Student: The target is the bacterial ribonuclease P protein component: MSLIDRIRDRDAFVRLRRDGLRVRSAPMWCSFVADSTIAPPQVAFAVSRALGNAVTRNRLRRRLRVILSNADVPNGLFLFGGRPPLGELTFVELEIRVAALLVAAQHARDQP

The starting nanobody, numbered sequentially along its chain, is: EVQLVESGGGVVQPGGSLRLSCAASGFTLSSYDMYWYRQAAGIERELIASIMKSGSIYYVDSVKGRFTISRDNSENTMYLQMNSLRAEDTGLYYCARAIEILVSRRPLSEDDFDYWGQGTLVTVSS

Computed backbone of the complex, before any changes:
Amino acid sequence: MSLIDRIRDRDAFVRLRRDGLRVRSAPMWCSFVADSTIAPPQVAFAVSRALGNAVTRNRLRRRLRVILSNADVPNGLFLFGGRPPLGELTFVELEIRVAALLVAAQHARDQP
Amino acid sequence: EVQLVESGGGVVQPGGSLRLSCAASGFTLSSYDMYWYRQAAGIERELIASIMKSGSIYYVDSVKGRFTISRDNSENTMYLQMNSLRAEDTGLYYCARAIEILVSRRPLSEDDFDYWGQGTLVTVSS
């Protein structure tokens, strides 16, 4: 079980936009900035109204936090988001996408 | 070479039915999340239905109860059965394959799909 923290610094979002490695596992995506000095990893969610009503969006955020707290999340900054039908995926389908995103992010971090 | 070929479009009266097909070649259809989109004149493509590789199926509200997505793995083909058609269902219908994994240094808003068919036209008119 890994600790994760929320992004607290507005410069983090600038770093994610400017420098972030974009990883996609449709319908989900993330932006990742590797940074060993940011431990635990800091995460945010881009969950737009296109993904559902407020109940659906809040449930999605809760499920993603649970999945990430049980995953091996690389140190640094993450922004997670997606497009329809992300808000309607099952918990297992979400786990598969998060795992794929994290594996790809780790591999890209480890490349010279 | 990956290809998606839609067929089954045509002209139908309101209340009618059509069955669209999306024949896939160059990949195993059931190994990917697959989507149906439609595009009416002058508007952006809109999601209609999707079938995940897991078998989970999703519809937009406007077509729930009228449209049914399915696939036949032995024919490597996805289908969209459209019943109770309305004038607002008129448009060009596309199937699309979802990107499995993409890694990029460009944090831009990009399409979630790596392959699209050419589309099949559905016209609902009296």
């Amino acid at each position: 079980m890994s600790l994760i923290d929320r992004i607290r610094d507005r410069d983090a979002f600038v770093r994610l936009r400017r420098d972030g490695l974009r990883v996609r596992s449709a319908p989900m995506w993330c932006s990742f900035v590797a940074d060993s000095t940011i431990a635990p990893p800091q995460v945010a969610f881009a969950v737009s109204r296109a993904l559902g009503n407020a109940v659906t969006r809040n449930r999605l955020r809760r499920r993603l936090r649970v999945i990430l707290s049980n995953a091996d999340v690389p140190n640094g900054l993450f922004l997670f988001g997606g497009r329809p039908p992300l808000g309607e995926l099952t918990f297992v389908e979400l786990e598969i996408r998060v795992a794929a995103l994290l594996v790809a992010a780790q591999h890209a971090r480890d490349q010279p | 070479e990956v290809q998606l070929v839609e067929s089954g479009g045509g002209v139908v009266q309101p209340g009618g039915s059509l069955r669209l097909s999306c024949a896939a070649s160059g990949f195993t259809l059931s190994s990917y999340d697959m989507y149906w989109y439609r595009q009416a004149a002058g508007i952006e493509r809109e999601l209609i239905a999707s079938i995940m590789k897991s078998g989970s199926i999703y519809y937009v509200d406007s077509v729930k109860g009228r449209f049914t997505i399915s696939r036949d793995n032995s024919e490597n083909t996805m289908y969209l059965q459209m019943n109770s058609l309305r004038a607002e269902d008129t448009g060009l219908y596309y199937c699309a394959r979802a990107i499995e994994i993409l890694v990029s240094r460009r944090p831009l808003s990009e399409d979630d799909f790596d392959y699209w068919g050419q589309g099949t036209l559905v016209t609902v008119s009296s």

Tutor: Every structure and every effect on binding discussed here is computed, and none is measured.

Student: What is your best estimate: does D111N strengthen, weaken or preserve binding?

Tutor: It roughly preserves it, by this estimate. In the binder's CDR3, aspartate and asparagine both only graze target R24 and R83, so this charge seems to matter little. Binder M52 gains contact with target P85, but the starting design remains the parent sequence.

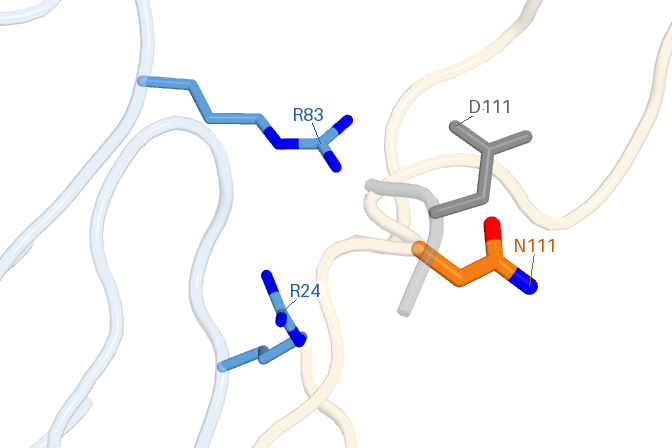
D111N near target R24 and R83, with the old side chain gray, the new one orange and target residues blue. These views use one predicted model apiece and draw its polar contacts as dashes; the text follows the consensus of the predictions, so the two can differ.

Student: Explain how S56G+R105G+P107A changes binding.

Tutor: It sharply erodes predicted binding. In the parent sequence, CDR2's S56 hydrogen-bonds to target E93, while CDR3's R105 rests against target L21 and its P107 brushes target R22. The mutant cannot be placed reliably. Lost contacts and a floppier backbone are plausible causes, but no single edit can be blamed.

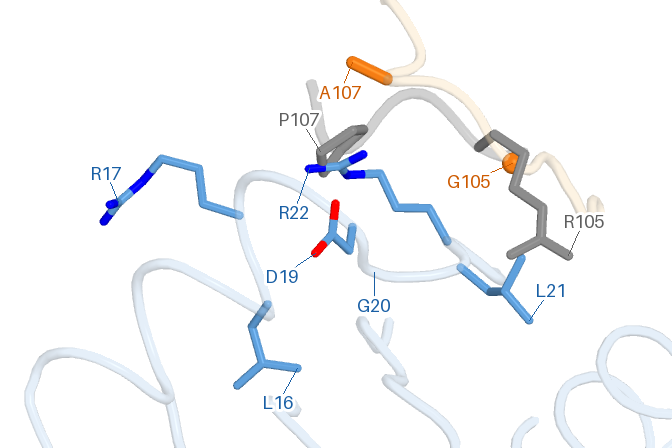
R105G and P107A beside target G20, L21 and R22.

Student: Does E100P+L108F+F113W reduce binding?

Tutor: No, it is predicted to increase it, and this CDR3 mutant becomes the parent sequence. Where L108 hardly reached the target, F108 lies against target R22, V23 and R24. F113 had no steady partner, whereas W113 meets target R24, P27, W29 and R83. Broad aromatic rings suit arginine and proline surfaces, which may explain the gain.

Binder Y37 and D114 also pick up a hydrogen bond and a salt bridge, respectively, with target R83. The losses include position 100's backbone bond to target S25 and binder D112's salt bridge to target R24. This mutant alone cannot divide the credit.

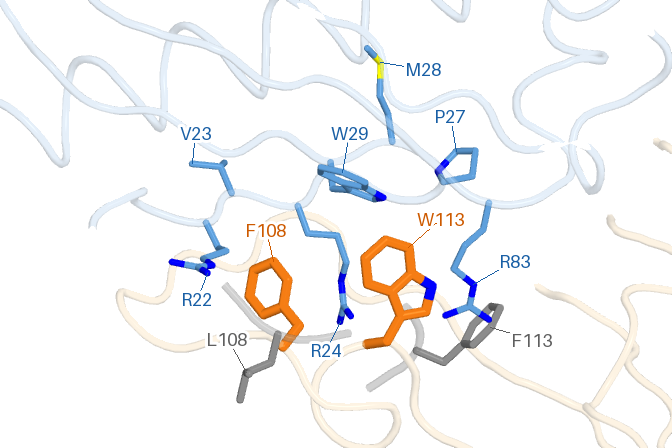
F113W and L108F with target R22, V23, R24, P27, W29 and R83.

Student: Is the effect of D33F+R105M+P107Q on affinity positive, negative, or null?

Tutor: Strongly negative in the prediction, with no dependable binding arrangement. Phenylalanine cannot keep the salt bridge from CDR1's D33 to target R97. The other edits replace binder residues that lean on target L21 and R22, so any of the three could contribute.

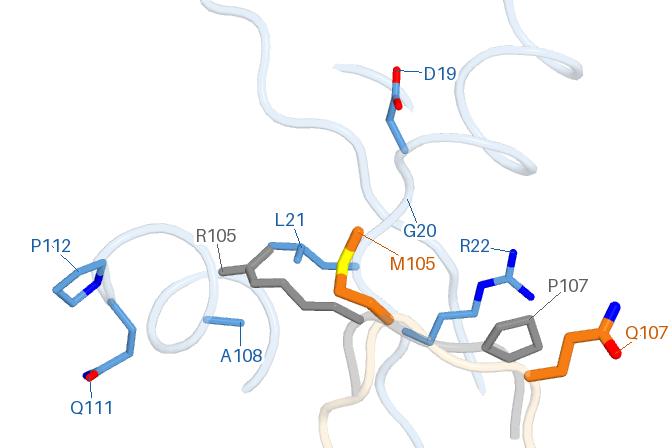
R105M and P107Q near target D19, G20, L21 and R22.

Student: Briefly: Y58D and binding?

Tutor: It greatly impairs modelled binding, leaving the nanobody's placement uncertain. The CDR2 tyrosine lies against target P85 and E88. Aspartate removes that ring and brings a negative charge near target E88 and E93, probably trading packing for repulsion.

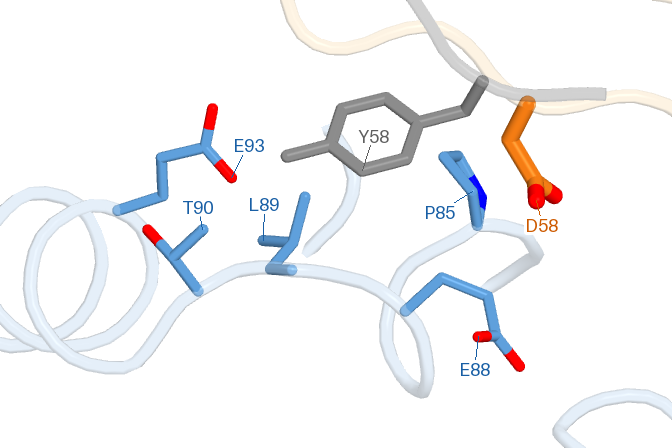
Y58D with target P85, E88, L89 and E93.

Student: Would you estimate that M52Q+S104G+D112P strengthens, weakens or preserves binding?

Tutor: Weakens it greatly, by this estimate. In the parent sequence, CDR2's M52 covers target P85 and L89, CDR3's S104 pairs backbones with target R22, and binder D112 skims target R24. No trustworthy complex emerges for the mutant. Added polarity on a hydrophobic patch or altered CDR3 flexibility could be responsible.

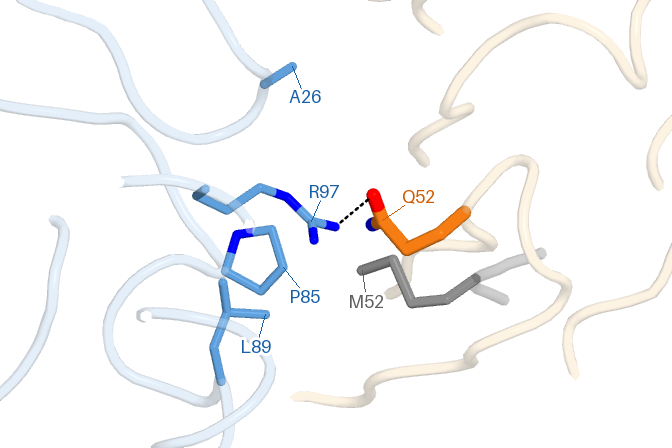
M52Q among target A26, P85, L89 and R97.

Student: How does S104Y change binding?

Tutor: It severely erodes computed binding. The serine bonds to target R22 through its backbone, which tyrosine could also do in principle. The ring may be hard to accommodate, but the mutant's structure is too uncertain to show that.

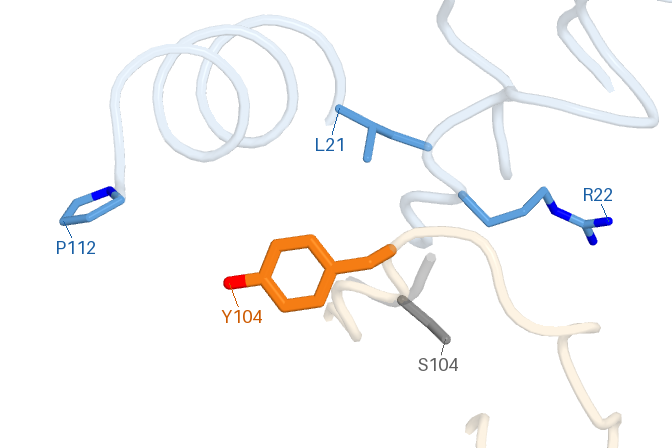
S104Y near target L21, R22 and P112.

Student: Does E110D reduce binding?

Tutor: No, predicted binding increases, and the edit joins the parent sequence. This CDR3 side chain shortens while keeping its charge. Neither version holds a steady contact with the target, so the contacts do not explain the gain.

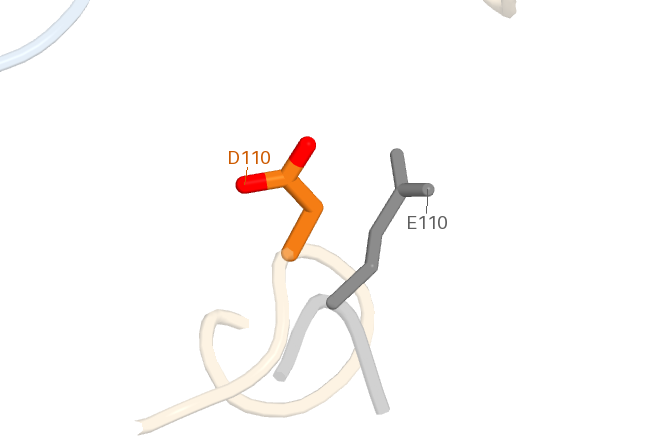
E110D, with no target residue close enough to be drawn.

Student: Is L102G positive, negative, or null for affinity?

Tutor: Strongly positive in the prediction, so it is carried forward too. Glycine keeps leucine's backbone pairing with target R24. Nearby in CDR3, I99 and I101 gain backbone hydrogen bonds to that arginine, and I99 also settles against it. Binder S109 loses its bond there, and binder I101 leaves target A100. Glycine's small size and backbone freedom may let the loop fit more closely around the arginine.

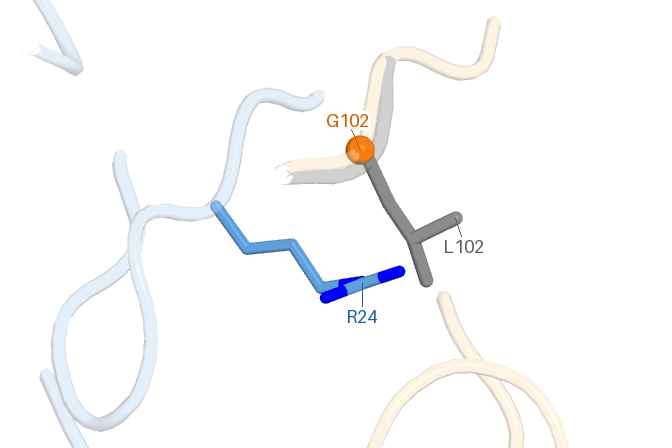
L102G beside target R24.

Student: Briefly: S56T+I99V+D110E and binding?

Tutor: It is expected to impair it badly. Locally, much survives: binder T56 still bonds to target E93, and binder E110 even gains a salt bridge with target R83. However, binder V99 touches target R24 without isoleucine's backbone bond, and binder Y58 loses its hydrogen bonds to target E88 and E93 and its contact with target L89. Those losses may outweigh the new bridge.

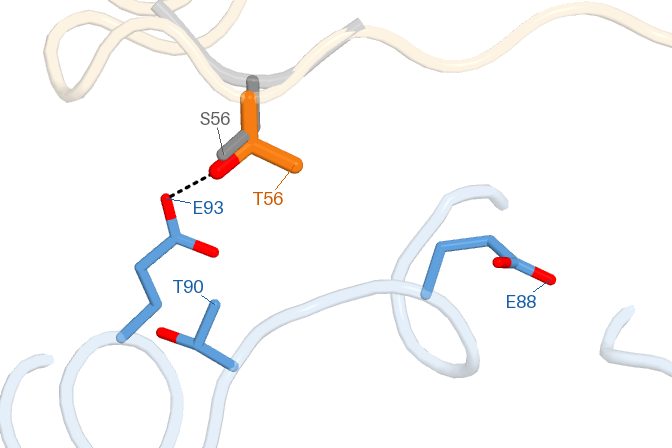
S56T with target E88, T90 and E93.

Student: What is your best estimate for I99V alone: stronger, weaker or preserved binding?

Tutor: Much weaker, by this estimate. Valine still contacts target R24, but binder positions 99 and 101 both lose their backbone bonds to it. Isoleucine's extra carbon may help hold the loop in place. This edit could by itself account for the previous mutant's decline, though that does not clear the other two.

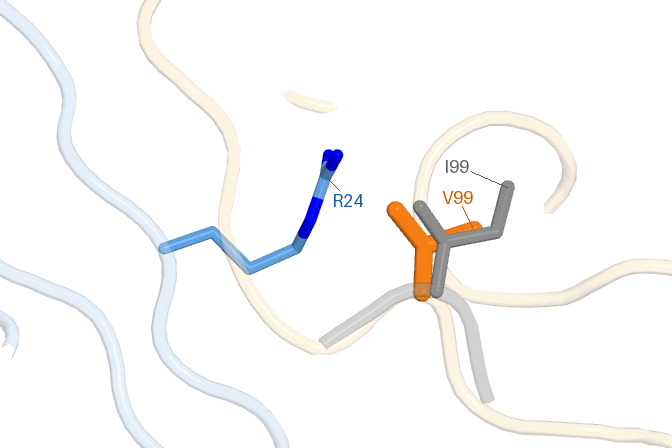
I99V beside target R24.

Student: Explain briefly how M52K changes binding.

Tutor: It heavily erodes predicted binding. Methionine rests on target P85, whereas lysine turns to form a salt bridge with target E93. Binder S54 and S56 lose their hydrogen bonds to that glutamate, and binder Y58 loses its bond to the backbone of target E88. The new charge pair seems to displace a more useful CDR2 network.

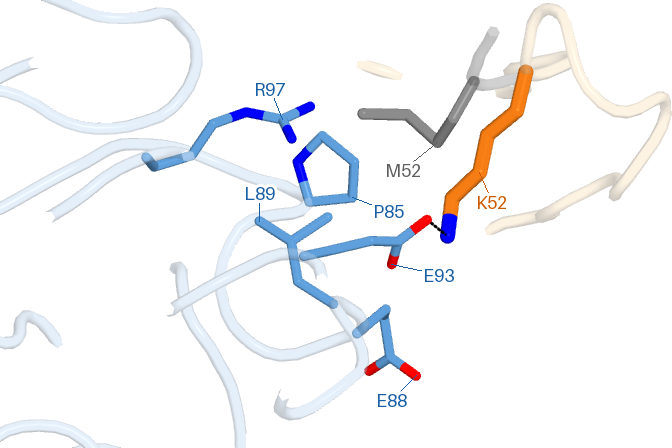
M52K among target P85, E88, L89, E93 and R97.

Student: Does S104Y reduce binding when made in the current parent sequence?

Tutor: Yes, modelled binding again falls steeply. This time there is a structure to read: tyrosine keeps the backbone pairing with target R22 and adds a hydrogen bond to target R24, while binder F108 gains contact with target W29. These additions do not explain the decline, a reminder that more contacts need not mean a better design.

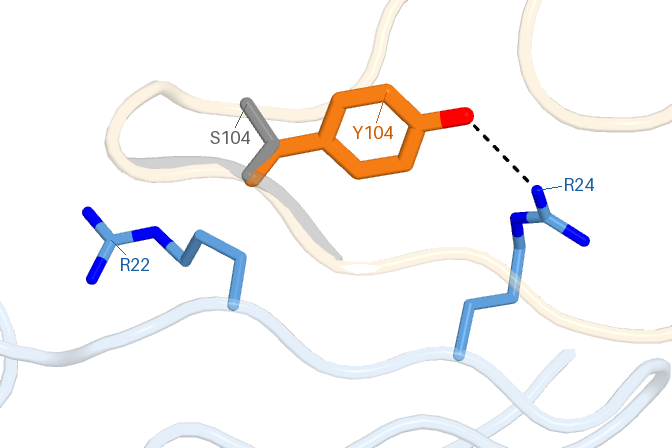
S104Y with target R22 and R24.

Student: Is the effect of W113F on affinity positive, negative, or null?

Tutor: Negative by a wide margin, as computed. Tryptophan spans target R24, A26, P27, W29 and R83, while phenylalanine finds no lasting contact. Binder Y58 also loses its hydrogen bonds to target E88 and E93. This reversal isolates one of the earlier three edits and suggests that the site needs tryptophan's larger ring system.

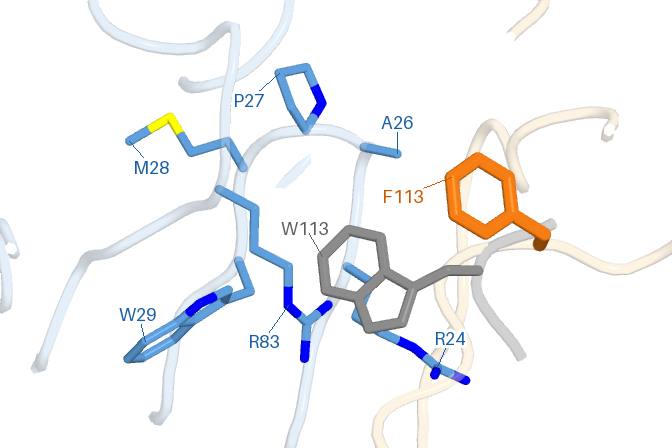
W113F with target R24, A26, P27, W29 and R83.

Student: Briefly: F108M and binding?

Tutor: It impairs it, according to the prediction. Phenylalanine lies along target R22, V23 and R24, but methionine only brushes the two arginines, much as the original leucine did. Binder Y58 again loses its hydrogen bonds. A flat ring appears to fit this strand better than an aliphatic chain.

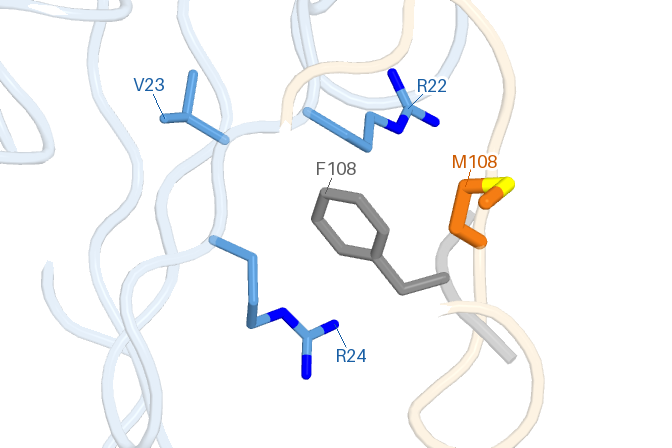
F108M against target R22, V23 and R24.

Student: By your best estimate, does D33F+F108Y+W113M strengthen, weaken or preserve binding?

Tutor: Weakens it drastically, by this estimate, and no convincing complex forms. The edits remove the acid that pairs with target R97, add a hydroxyl to the ring on target R22 to R24, and replace the broadly contacting tryptophan. Losing that tryptophan is a likely contributor, but the tyrosine cannot be judged separately.

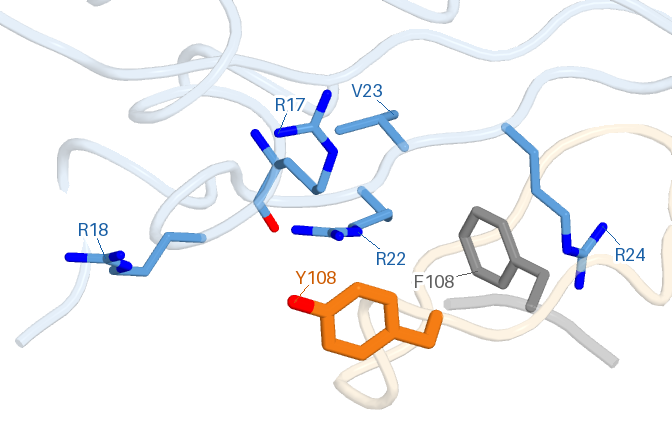
F108Y near target R22, V23 and R24, with the mutant laid onto the parent sequence's pose.

Student: How, does P100V change binding?

Tutor: It deeply erodes predicted binding. Proline pairs backbones with target A26, while valine's backbone bonds to target S25 instead. Binder I99 and I101 lose their bonds to target R24, although binder D110 gains a salt bridge with target R83. The original glutamate also bonded to target S25, so proline's constrained ring may favor a loop shape that the other two do not.

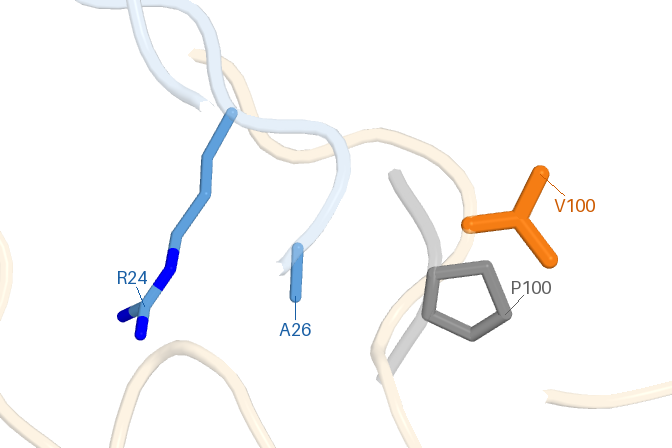
P100V with target R24 and A26.

Student: Does F108D reduce binding?

Tutor: Yes, it is predicted to reduce it greatly. An acid might look suited to target R22 and R24, but aspartate makes no stable contact where the ring lay. Binder I99 also lets go of target R24, though binder D112 gains a salt bridge there. Together with methionine and leucine, this suggests that position 108 needs a broad packing surface more than an opposite charge.

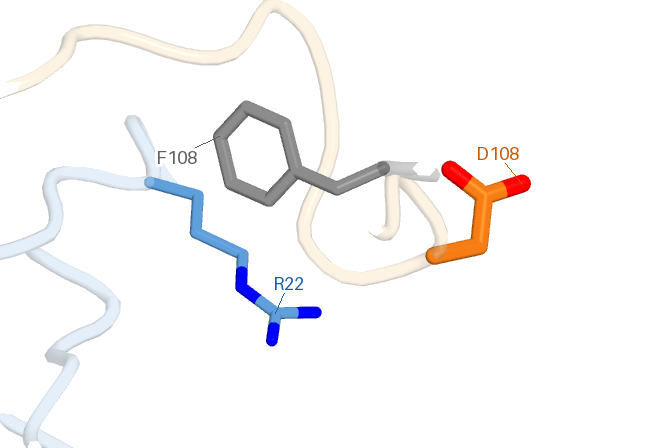
F108D near target R22, with the old binder laid onto the new pose.

Student: Which design comes out best overall?

Tutor: The one carrying E100P+L102G+L108F+E110D+F113W, all in CDR3. It is predicted to bind far better than the start, with a confidently modelled interface. Its sequence is: EVQLVESGGGVVQPGGSLRLSCAASGFTLSSYDMYWYRQAAGIERELIASIMKSGSIYYVDSVKGRFTISRDNSENTMYLQMNSLRAEDTGLYYCARAIPIGVSRRPFSDDDWDYWGQGTLVTVSS

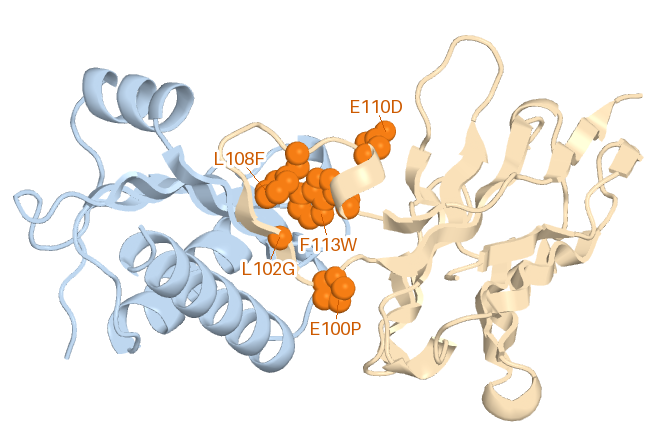
The whole final complex, with the target pale blue, the binder pale orange and side chains that differ from the start as orange spheres.

Student: What does this target want from a binder?

Tutor: The predictions favor a CDR3 that pairs its backbone with target R22, R24 and A26 and closes around the R24 side chain. In the binder, that goes with isoleucine at 99, proline at 100, glycine at 102 and serine rather than tyrosine at 104. They also favor phenylalanine at 108 along the target strand, and tryptophan at 113 reaching target P27, W29 and R83. Aspartate is preferred at binder position 110, for no evident reason.

Elsewhere, they favor keeping binder M52 and Y58 against the patch around target P85, with the hydroxyls of binder S54, S56 and Y58 bonding to target E93. The best design also pairs binder D33 with target R97 and binder D114 with target R83, though neither bridge is tested alone.

They disfavor shrinking the aromatic anchors, disturbing the loop around target R24, and swapping a packing side chain for a charge, even when an opposite charge lies nearby.